Worked Problems: Nanobody Changes Against a GntR Family Regulator

The target is a GntR family transcriptional regulator from Bradyrhizobium.

Target sequence, possibly one domain of the protein: MISKGGDKTNFESSIRAVERETLNDRVYRELRTMIMSGGFVPGAEMKLRTLAQSLHVSLMPVRDAIGRLVVERALKMLPNHRVIVPEITIDEFLEIRRVRILLEGEAAALACAHIGTDGIAELKRLHEKIKSLGTNKQRQFWALNQEFHFTIYEAAKSPLLLSIIESLWLQIGPVFNQIPMNLTSEGARGHQRIITALSSRDAKAARAALTEDLMKGGDRVIATLIQDKQPAG

Starting nanobody, numbered sequentially along the chain: QVQLQESGGGLVQAGGSLRLSCAASGSISSIEVMTWYRQAPGKQREWVATMSSYGYILYASSVEGRFTLSRDNAKNTVYLQMNSLKPEDTAVYYCNLYTEGSEYWGQGTQVTVSS

The two are predicted to dock like this:
Amino acid sequence: MISKGGDKTNFESSIRAVERETLNDRVYRELRTMIMSGGFVPGAEMKLRTLAQSLHVSLMPVRDAIGRLVVERALKMLPNHRVIVPEITIDEFLEIRRVRILLEGEAAALACAHIGTDGIAELKRLHEKIKSLGTNKQRQFWALNQEFHFTIYEAAKSPLLLSIIESLWLQIGPVFNQIPMNLTSEGARGHQRIITALSSRDAKAARAALTEDLMKGGDRVIATLIQDKQPAG
Amino acid sequence: QVQLQESGGGLVQAGGSLRLSCAASGSISSIEVMTWYRQAPGKQREWVATMSSYGYILYASSVEGRFTLSRDNAKNTVYLQMNSLKPEDTAVYYCNLYTEGSEYWGQGTQVTVSS
């Protein structure tokens, strides 16, 4: 509860005016986050009416959000004007992962200088939530995993770097939905190594731990994409 | 710049074993994905098994339990141990490697399993 009436004088004296987020911006951000966290499968058609119903909004905010996502290349408009979640090839995934390693590794290293005790506590909380998920909670797992990673990247205090990393996650996020998820001790050890490196302010270890996490997390995606590469019959 | 050379193919009776090797001309320590494919006469090339950089391994259902992937970084070589071979395993086996942003193919090695 953040609405306690206690020592509000400190809070009120430090409040600065914030710009109100429009409905269109909220719909856009919700769809964007769903894409980054695997909320849509590759090839899925973006059906305006269904999305508007699910989000409890009219069609216009959804149409505008989809248009923005097409410009960002997170979605693809087909010649027949249908909009789909793009499919990704093994070559594209491997290239994106190589770029992710460079940029997200750097973000993890930079986060060592800036992440505070509250940030470390948040990473631990997210990690424990991920560990507590049941085996049929795939959507929640990928959403929490996305949140875990971006807590780190936001701590890097580099808005341009964050923006580029987001664009990469928009392209690979849908593939996560296609992977059967089982929480393993290997995944838990990977997240723990990242937390340990950040807690120690060890930039080299943070970069290495993040790199290892991206490589291991991608192994199952690669196997799925290779299976789908089978010749047409 | 990486060149792949498969070896270890040959003629074997059903129930027998072979070990295929895929030797690389350079280091394989940065391997992203290694895959064996096979192609029987008149058929499409099919996926057999994949190993990714941190040792996650997946096998086609037709070979699971009989085939084993491994690697030896000191020799820059990956292996496919094939046990309990069947006539249906007869094919040319191809090694495929993704490393340092590039895809490489070997020339293939023939495996023939007689009944």

Every structure and outcome below is computed, not measured: the effect of each change is inferred from how a structure prediction model rates the interface.

1. Q: True or false: Y54Q, a CDR2 change, would boost the nanobody's predicted affinity for the target.

A: False; predicted affinity goes down, by a wide margin. In the starting design, Tyr54 lies against target residues Glu212, Met215 and Lys216. The model can't place the Gln54 mutant with confidence, so there are no new contacts to compare. Losing a large aromatic surface may contribute, but that is only an inference. The starting design stays the incumbent.

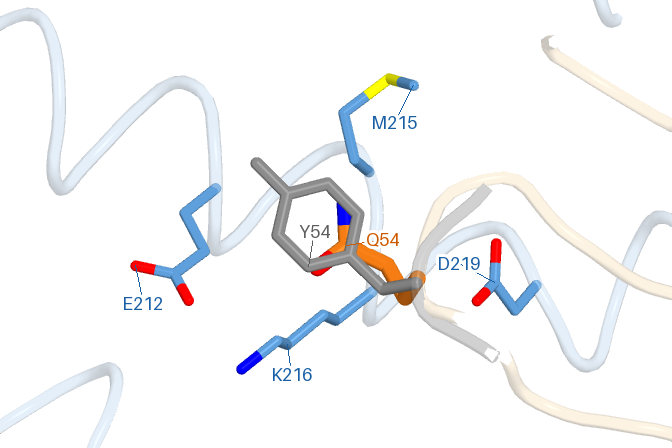
Y54Q laid onto the earlier design's pose, with the old side chain gray, the new one orange, and target residues Glu212, Met215, Lys216 and Asp219 blue. The close-ups each come from a single predicted structure, whose polar contacts are dashed; the text goes by what most predictions agree on, which may be fewer bonds.

2. Q: Could you give me your verdict on V33F (CDR1), Y54Q (CDR2), Y98F and E100V (both CDR3), made together: a help, a hindrance, or neither for predicted binding?

A: A help, and a large one, by prediction. Val33 touches target Leu94 and Ile222; Phe33 keeps both and adds Asp219, Ala223 and Ile226. Gln54 now rests on Met215 and Asp219. Phe98 gives up Tyr98's hydrogen bonds to Asp91 and Lys229 but gains contact with Ile226. Glu100 had no steady partner, whereas Val100 sits against Arg98. The larger aromatic at 33 probably helps cover this greasy patch, though nothing here separates the four changes. All four carry forward into the new incumbent.

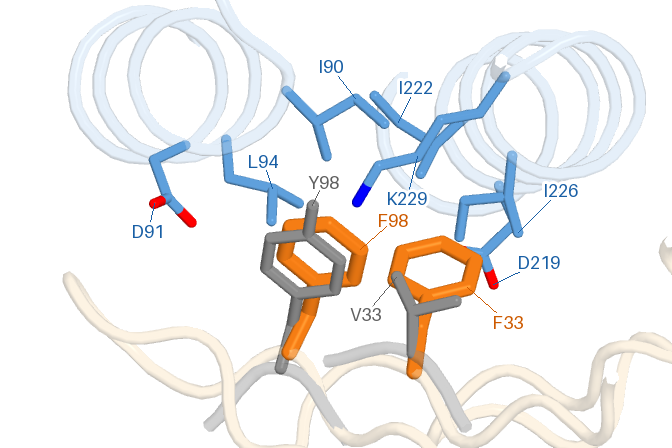
Y98F and V33F, with the old binder laid onto the new pose, beside target residues Ile90, Asp91, Leu94, Asp219, Ile222, Ile226 and Lys229.

3. Q: Tell me if L58K (CDR2) with F98Y (CDR3) compromises predicted binding.

A: It doesn't; the model expects it to strengthen binding, by a clear step. Leu58 touched target Ala223; Lys58 instead hydrogen-bonds to Gln227. Tyr98 keeps Phe98's contacts with Ile90, Asp91 and Ile226, adds Leu94, and hydrogen-bonds to Lys229. A plausible reason is that both new side chains offer polar groups to polar partners, but the pair is not split. Both changes are kept, so the incumbent has Tyr98 again, alongside Phe33, Gln54, Lys58 and Val100.

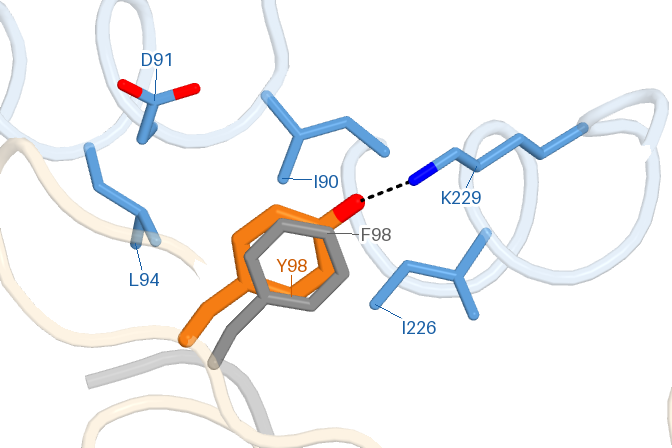
F98Y beside target residues Ile90, Asp91, Leu94, Ile226 and Lys229.

4. Q: Label the F33L mutant, changed in CDR1, as gain, loss, or neutral with respect to predicted binding.

A: Loss, and a heavy one in the model's estimate. Phe33 spans target Leu94, Asp219, Ile222, Ala223 and Ile226, while Leu33 holds on to Ile222 alone. Leucine is still hydrophobic, so the likely shortfall is the size and flat face of the aromatic ring. The incumbent stands.

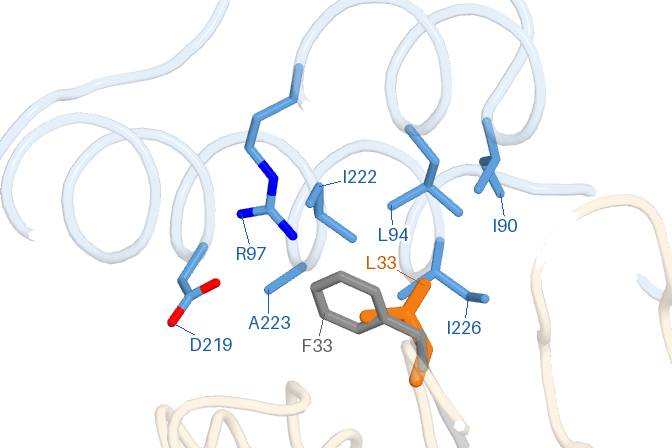
F33L beside target residues Ile90, Leu94, Arg97, Asp219, Ile222, Ala223 and Ile226.

5. Q: True or false: T35V (CDR1) plus S52N (CDR2) would boost the nanobody's predicted affinity.

A: False; predicted affinity goes down, though not drastically. Val35 still meets target Ile226 as Thr35 did, and Asn52 keeps Ser52's hydrogen bond to Asp219 but not its closer packing there. Nearby, Phe33 loses Ala223, Gln54 loses Met215 and Tyr56 loses Asp219. The drop may come from this general loosening, and the pair can't be told apart. The incumbent is unchanged.

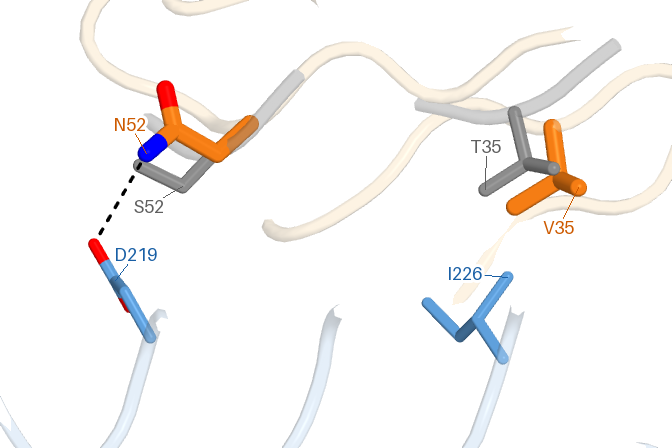
S52N and T35V beside target residues Asp219 and Ile226.

6. Q: What is your verdict on S52P, Q54E and Y56F (all CDR2) with Y98F (CDR3): a help, a hindrance, or neither for predicted binding?

A: A hindrance, and a severe one by prediction. Pro52 still touches target Asp219 but loses Ser52's hydrogen bond to it. Glu54 leaves Met215 for a faint contact with Asp219, another acid. Phe56 keeps all of Tyr56's contacts, with Asp219, Arg220 and Ala223. Phe98 loses Leu94 and the hydrogen bond to Lys229. Lost polar bonds and a poorly matched charge are likely factors, but no single change can be blamed. The incumbent remains.

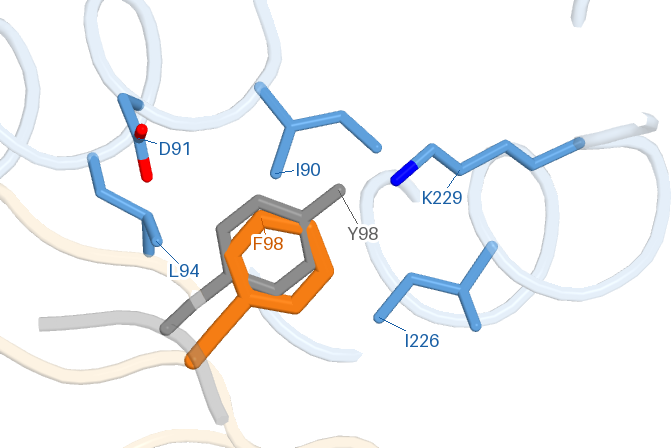
Y98F beside target residues Ile90, Asp91, Leu94, Ile226 and Lys229.

7. Q: Tell me if F33G (CDR1) with Y98M (CDR3) compromises predicted binding.

A: Yes, the model expects binding to be compromised, by a plain margin. The incumbent's Phe33 and Tyr98 both lie on the target's hydrophobic patch around Leu94 and Ile226. In this mutant the nanobody docks elsewhere: Gly33 comes only loosely near Val41, and Met98 only loosely near Gly38, Gly39, Arg139 and Asn177. Removing two aromatic rings at once probably removes what holds the original site. The incumbent holds.

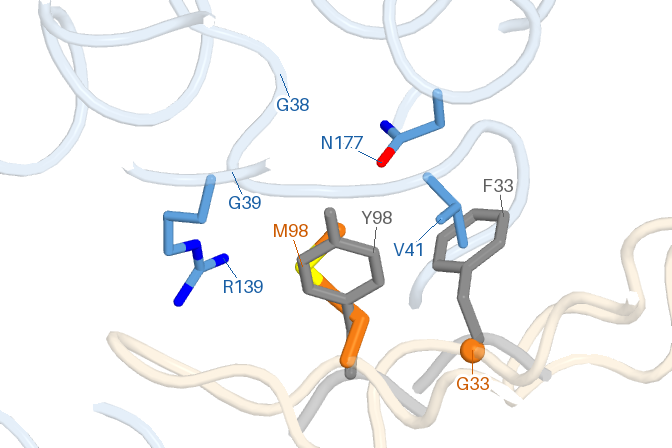
Y98M and F33G, with the old binder laid onto the new pose, beside target residues Gly38, Gly39, Val41, Arg139 and Asn177.

8. Q: Label the mutant with F33D (CDR1), T50L (CDR2), Y98F and G101V (both CDR3) as gain, loss, or neutral for predicted binding.

A: Loss, by a wide predicted margin. The incumbent has Phe33 on the hydrophobic patch, Thr50 lightly against target Ile226, Tyr98 bonded to Lys229, and a backbone hydrogen bond between Gly101 and Asp91. With all four changed, the model settles on no reliable placement. A charged Asp33 suits neither the greasy patch nor nearby Asp219, which may matter, but the changes are not separated. The incumbent stays.

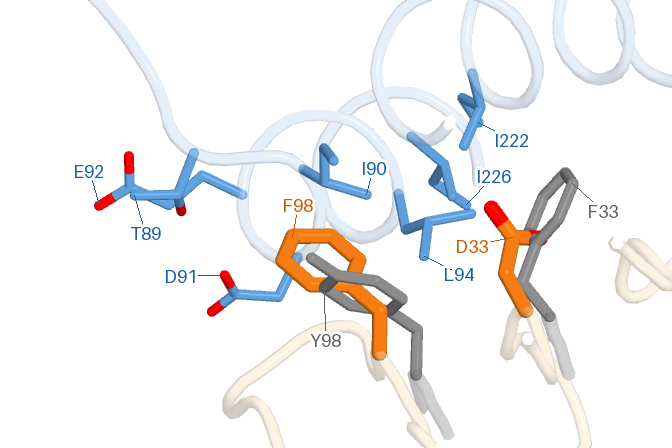
Y98F and F33D laid onto the earlier design's pose, beside target residues Thr89, Ile90, Asp91, Glu92, Leu94, Ile222 and Ile226.

9. Q: True or false: T35Y, a single CDR1 change, would boost the nanobody's predicted affinity.

A: False; predicted affinity falls steeply. Thr35 is a small side chain resting on target Ile226. With Tyr35 the model finds no trustworthy arrangement, so its contacts can't be read. The most likely reason is bulk: tyrosine is far larger than threonine. The incumbent is kept.

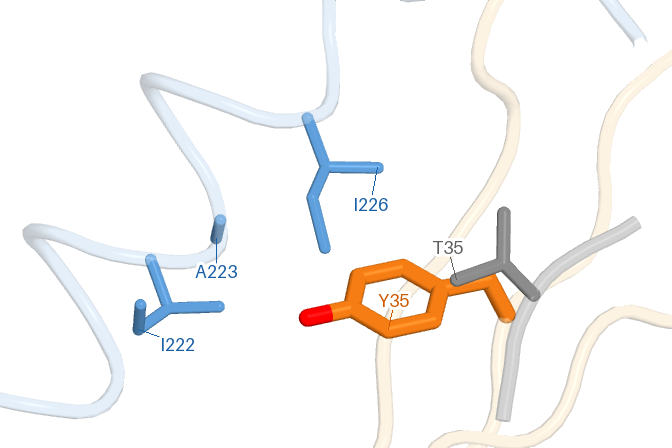
T35Y beside target residues Ile222, Ala223 and Ile226.

10. Q: Could you give me your verdict on F33S, in CDR1: a help, a hindrance, or neither for predicted binding?

A: A hindrance, and a large one in the prediction. Phe33 covers target Leu94, Asp219, Ile222, Ala223 and Ile226. Ser33 leaves the model without a dependable pose. Serine is small and polar, so it presumably can't replace that hydrophobic cover. The incumbent survives.

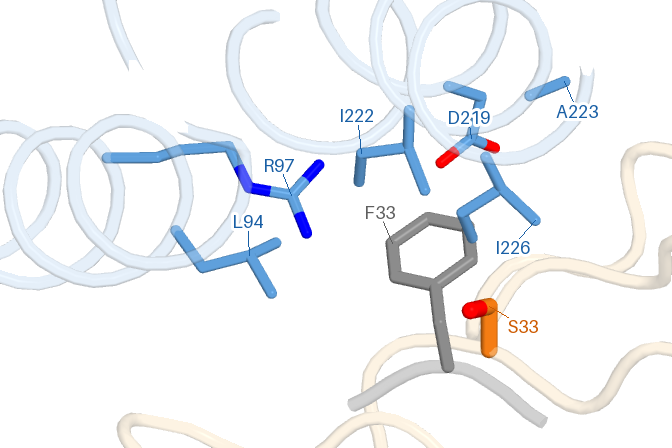
F33S beside target residues Leu94, Arg97, Asp219, Ile222, Ala223 and Ile226.

11. Q: Tell me if E32D (CDR1), Q54Y (CDR2), T99D and G101S (both CDR3) together compromise predicted binding.

A: Yes, predicted binding is badly compromised. Asp32 keeps Glu32's contact with target Leu94 and still forms a salt bridge, now with Arg98 instead of Arg97. Tyr54 stays on Met215, as Gln54 did. Thr99 only grazed Asp91 and Leu94, and Asp99 has no steady contact. Ser101 loses Gly101's backbone hydrogen bond with Asp91. An extra acid near Asp91 may be unwelcome, but the four changes are not disentangled. The incumbent is untouched.

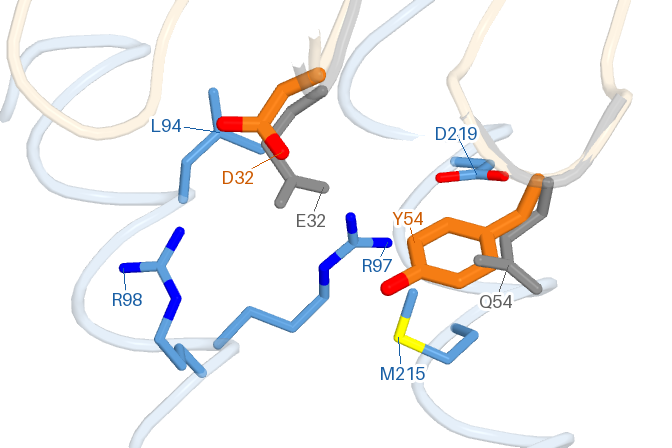
E32D and Q54Y beside target residues Leu94, Arg97, Arg98, Met215 and Asp219.

12. Q: Label the S102G mutant, changed in CDR3, as gain, loss, or neutral with respect to predicted binding.

A: Gain, a clear one by prediction. The contacts don't explain it. Ser102 and Gly102 both make only a slight contact with target Asp91. Meanwhile Val100 loses Glu95, Gly101 loses its backbone hydrogen bond with Asp91, and Glu103 comes near Asp91, a like charge. As a lone change, S102G does earn the credit, and it joins the incumbent.

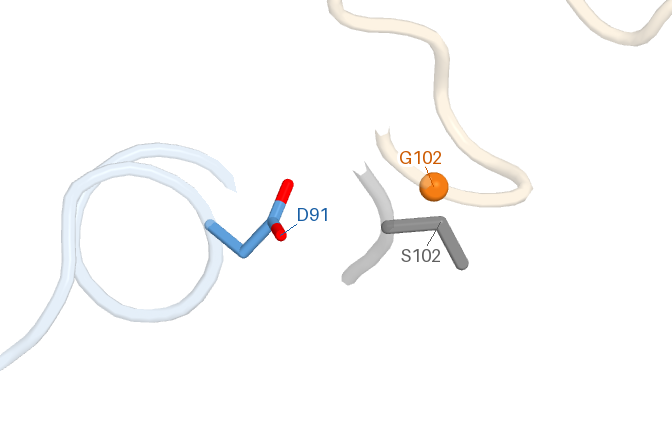
S102G beside target residue Asp91.

13. Q: True or false: F33H (CDR1) with S52T (CDR2) would boost the nanobody's predicted affinity.

A: False; predicted affinity drops sharply. His33 keeps target Ile222 and Ile226 but loses Phe33's contacts with Leu94, Asp219 and Ala223. Thr52 keeps both the hydrogen bond to Asp219 and the packing there. Tyr98 swaps its hydrogen bond from Lys229 to Asp91 and leaves Ile226. Histidine's more polar ring probably suits the greasy patch less well, though the pair is tested only together. The incumbent stands.

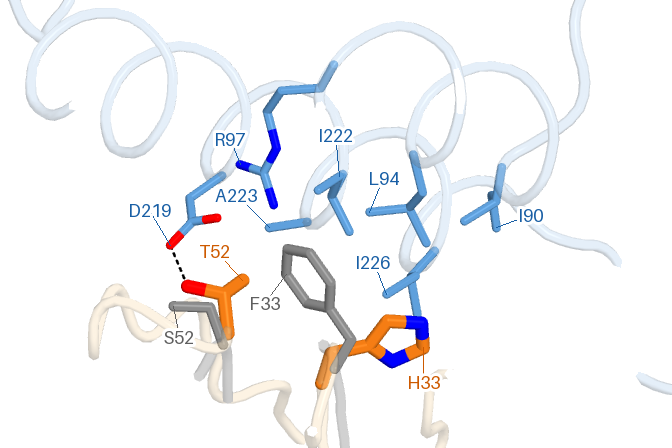
F33H and S52T beside target residues Ile90, Leu94, Arg97, Asp219, Ile222, Ala223 and Ile226.

14. Q: What is your verdict on Y56S (CDR2) with Y98R (CDR3): a help, a hindrance, or neither for predicted binding?

A: A hindrance, and a big one in the model's view. Tyr56 lies against target Asp219, Arg220 and Ala223; Ser56 has no steady contact. Arg98 gains a salt bridge with Asp91 but keeps only Ile90 from Tyr98's packing, and Glu103's salt bridge with Lys229 disappears. One new charge pair seemingly can't repay two lost aromatic rings, though the shares are unknown. The incumbent remains.

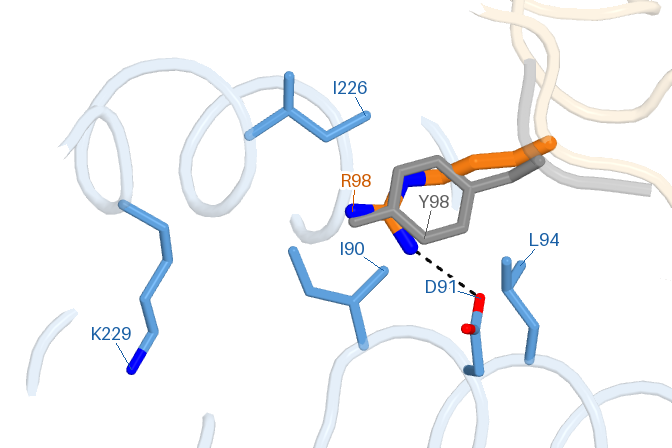
Y98R beside target residues Ile90, Asp91, Leu94, Ile226 and Lys229.

15. Q: Tell me if E32I (CDR1), S52D and S53G (both CDR2) and Y98E (CDR3) together compromise predicted binding.

A: Yes, predicted binding is heavily compromised. In the incumbent, Glu32 forms a salt bridge with target Arg98, Ser52 hydrogen-bonds to Asp219, Ser53 lightly meets Met215, and Tyr98 hydrogen-bonds to Lys229. The mutant gets no reliable pose. Ile32 can't form a salt bridge, and Asp52 and Glu98 bring negative charge to places near target acids, so charge is a likely but unisolated cause. The incumbent is retained.

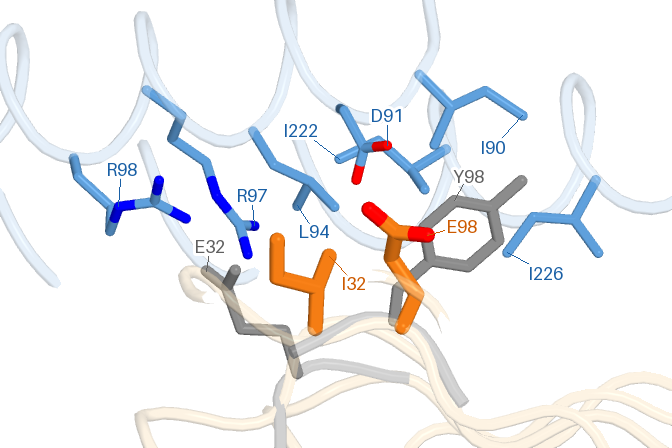
Y98E and E32I laid onto the earlier design's pose, beside target residues Ile90, Asp91, Leu94, Arg97, Arg98, Ile222 and Ile226.

16. Q: Label the F33W mutant, changed in CDR1, as gain, loss, or neutral for predicted binding.

A: Loss, a plain one by prediction. Trp33 keeps all five of Phe33's target contacts: Leu94, Asp219, Ile222, Ala223 and Ile226. Its neighbors fare less well, as Glu32 loses Leu94 and Ser52 loses its packing on Asp219. The bulkier ring may crowd them. The incumbent keeps Phe33.

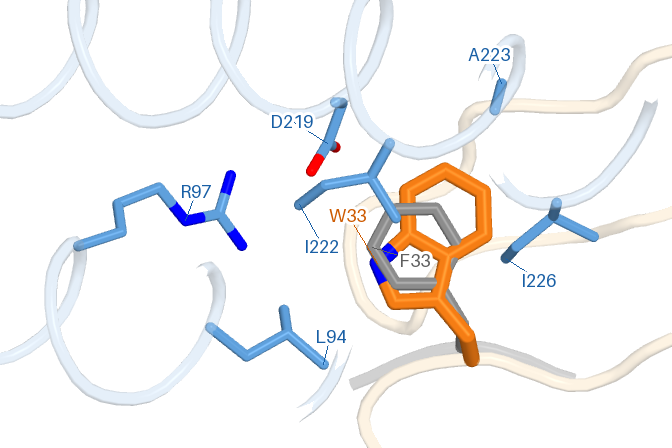
F33W beside target residues Leu94, Arg97, Asp219, Ile222, Ala223 and Ile226.

17. Q: True or false: K58I (CDR2) with V100I (CDR3) would boost the nanobody's predicted affinity.

A: False; predicted affinity goes down a long way. Lys58 hydrogen-bonds to target Thr224 and Gln227, while Ile58 only skims Ala223 and Gln227. Ile100 stays on Arg98, as Val100 did. The lost hydrogen bonds are the likelier cause, since isoleucine can't replace them, but the two changes arrive together.

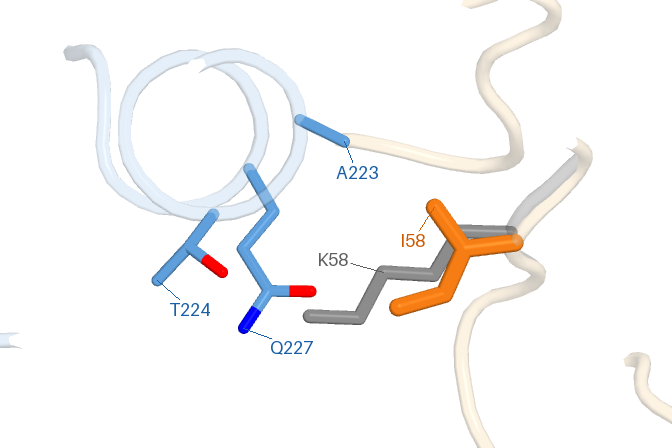
K58I beside target residues Ala223, Thr224 and Gln227.

The overall best is therefore the incumbent from problem 12, which differs from the start by V33F, Y54Q, L58K, E100V and S102G, and is predicted to bind far better: QVQLQESGGGLVQAGGSLRLSCAASGSISSIEFMTWYRQAPGKQREWVATMSSQGYIKYASSVEGRFTLSRDNAKNTVYLQMNSLKPEDTAVYYCNLYTVGGEYWGQGTQVTVSS

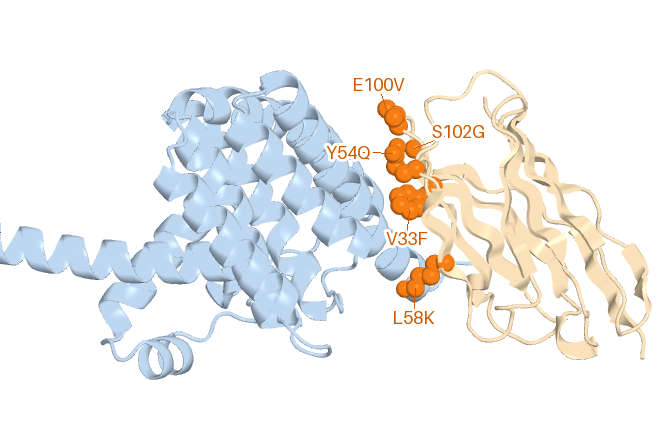
The whole final complex, target pale blue and binder pale orange, with the side chains that differ from the start as orange spheres.

What does this target want from a binder? The predictions favor a large, flat hydrophobic side chain at position 33, over target Leu94, Ile222, Ala223 and Ile226. Phenylalanine serves best; leucine and serine alone fall far short, and tryptophan is also worse. Position 98 favors tyrosine, which joins aromatic packing to a hydrogen bond with Lys229, although its replacements were always tested in company. Position 35 favors a small side chain, since tyrosine alone does great harm.

Around that core, polar matches appear useful: Glu32 with Arg97 or Arg98, Glu103 with Lys229, Ser52 with Asp219, and Lys58 with Thr224 and Gln227. Tyr56 appears worth keeping for its packing. Gly102 is favored for reasons the contacts don't show. Gln54 remains unsettled, harmful alone in the starting design yet part of a much better group.

The predictions advise against shrinking or charging position 33, adding bulk at 35, and, more tentatively, placing extra acids near target Asp91 and Asp219.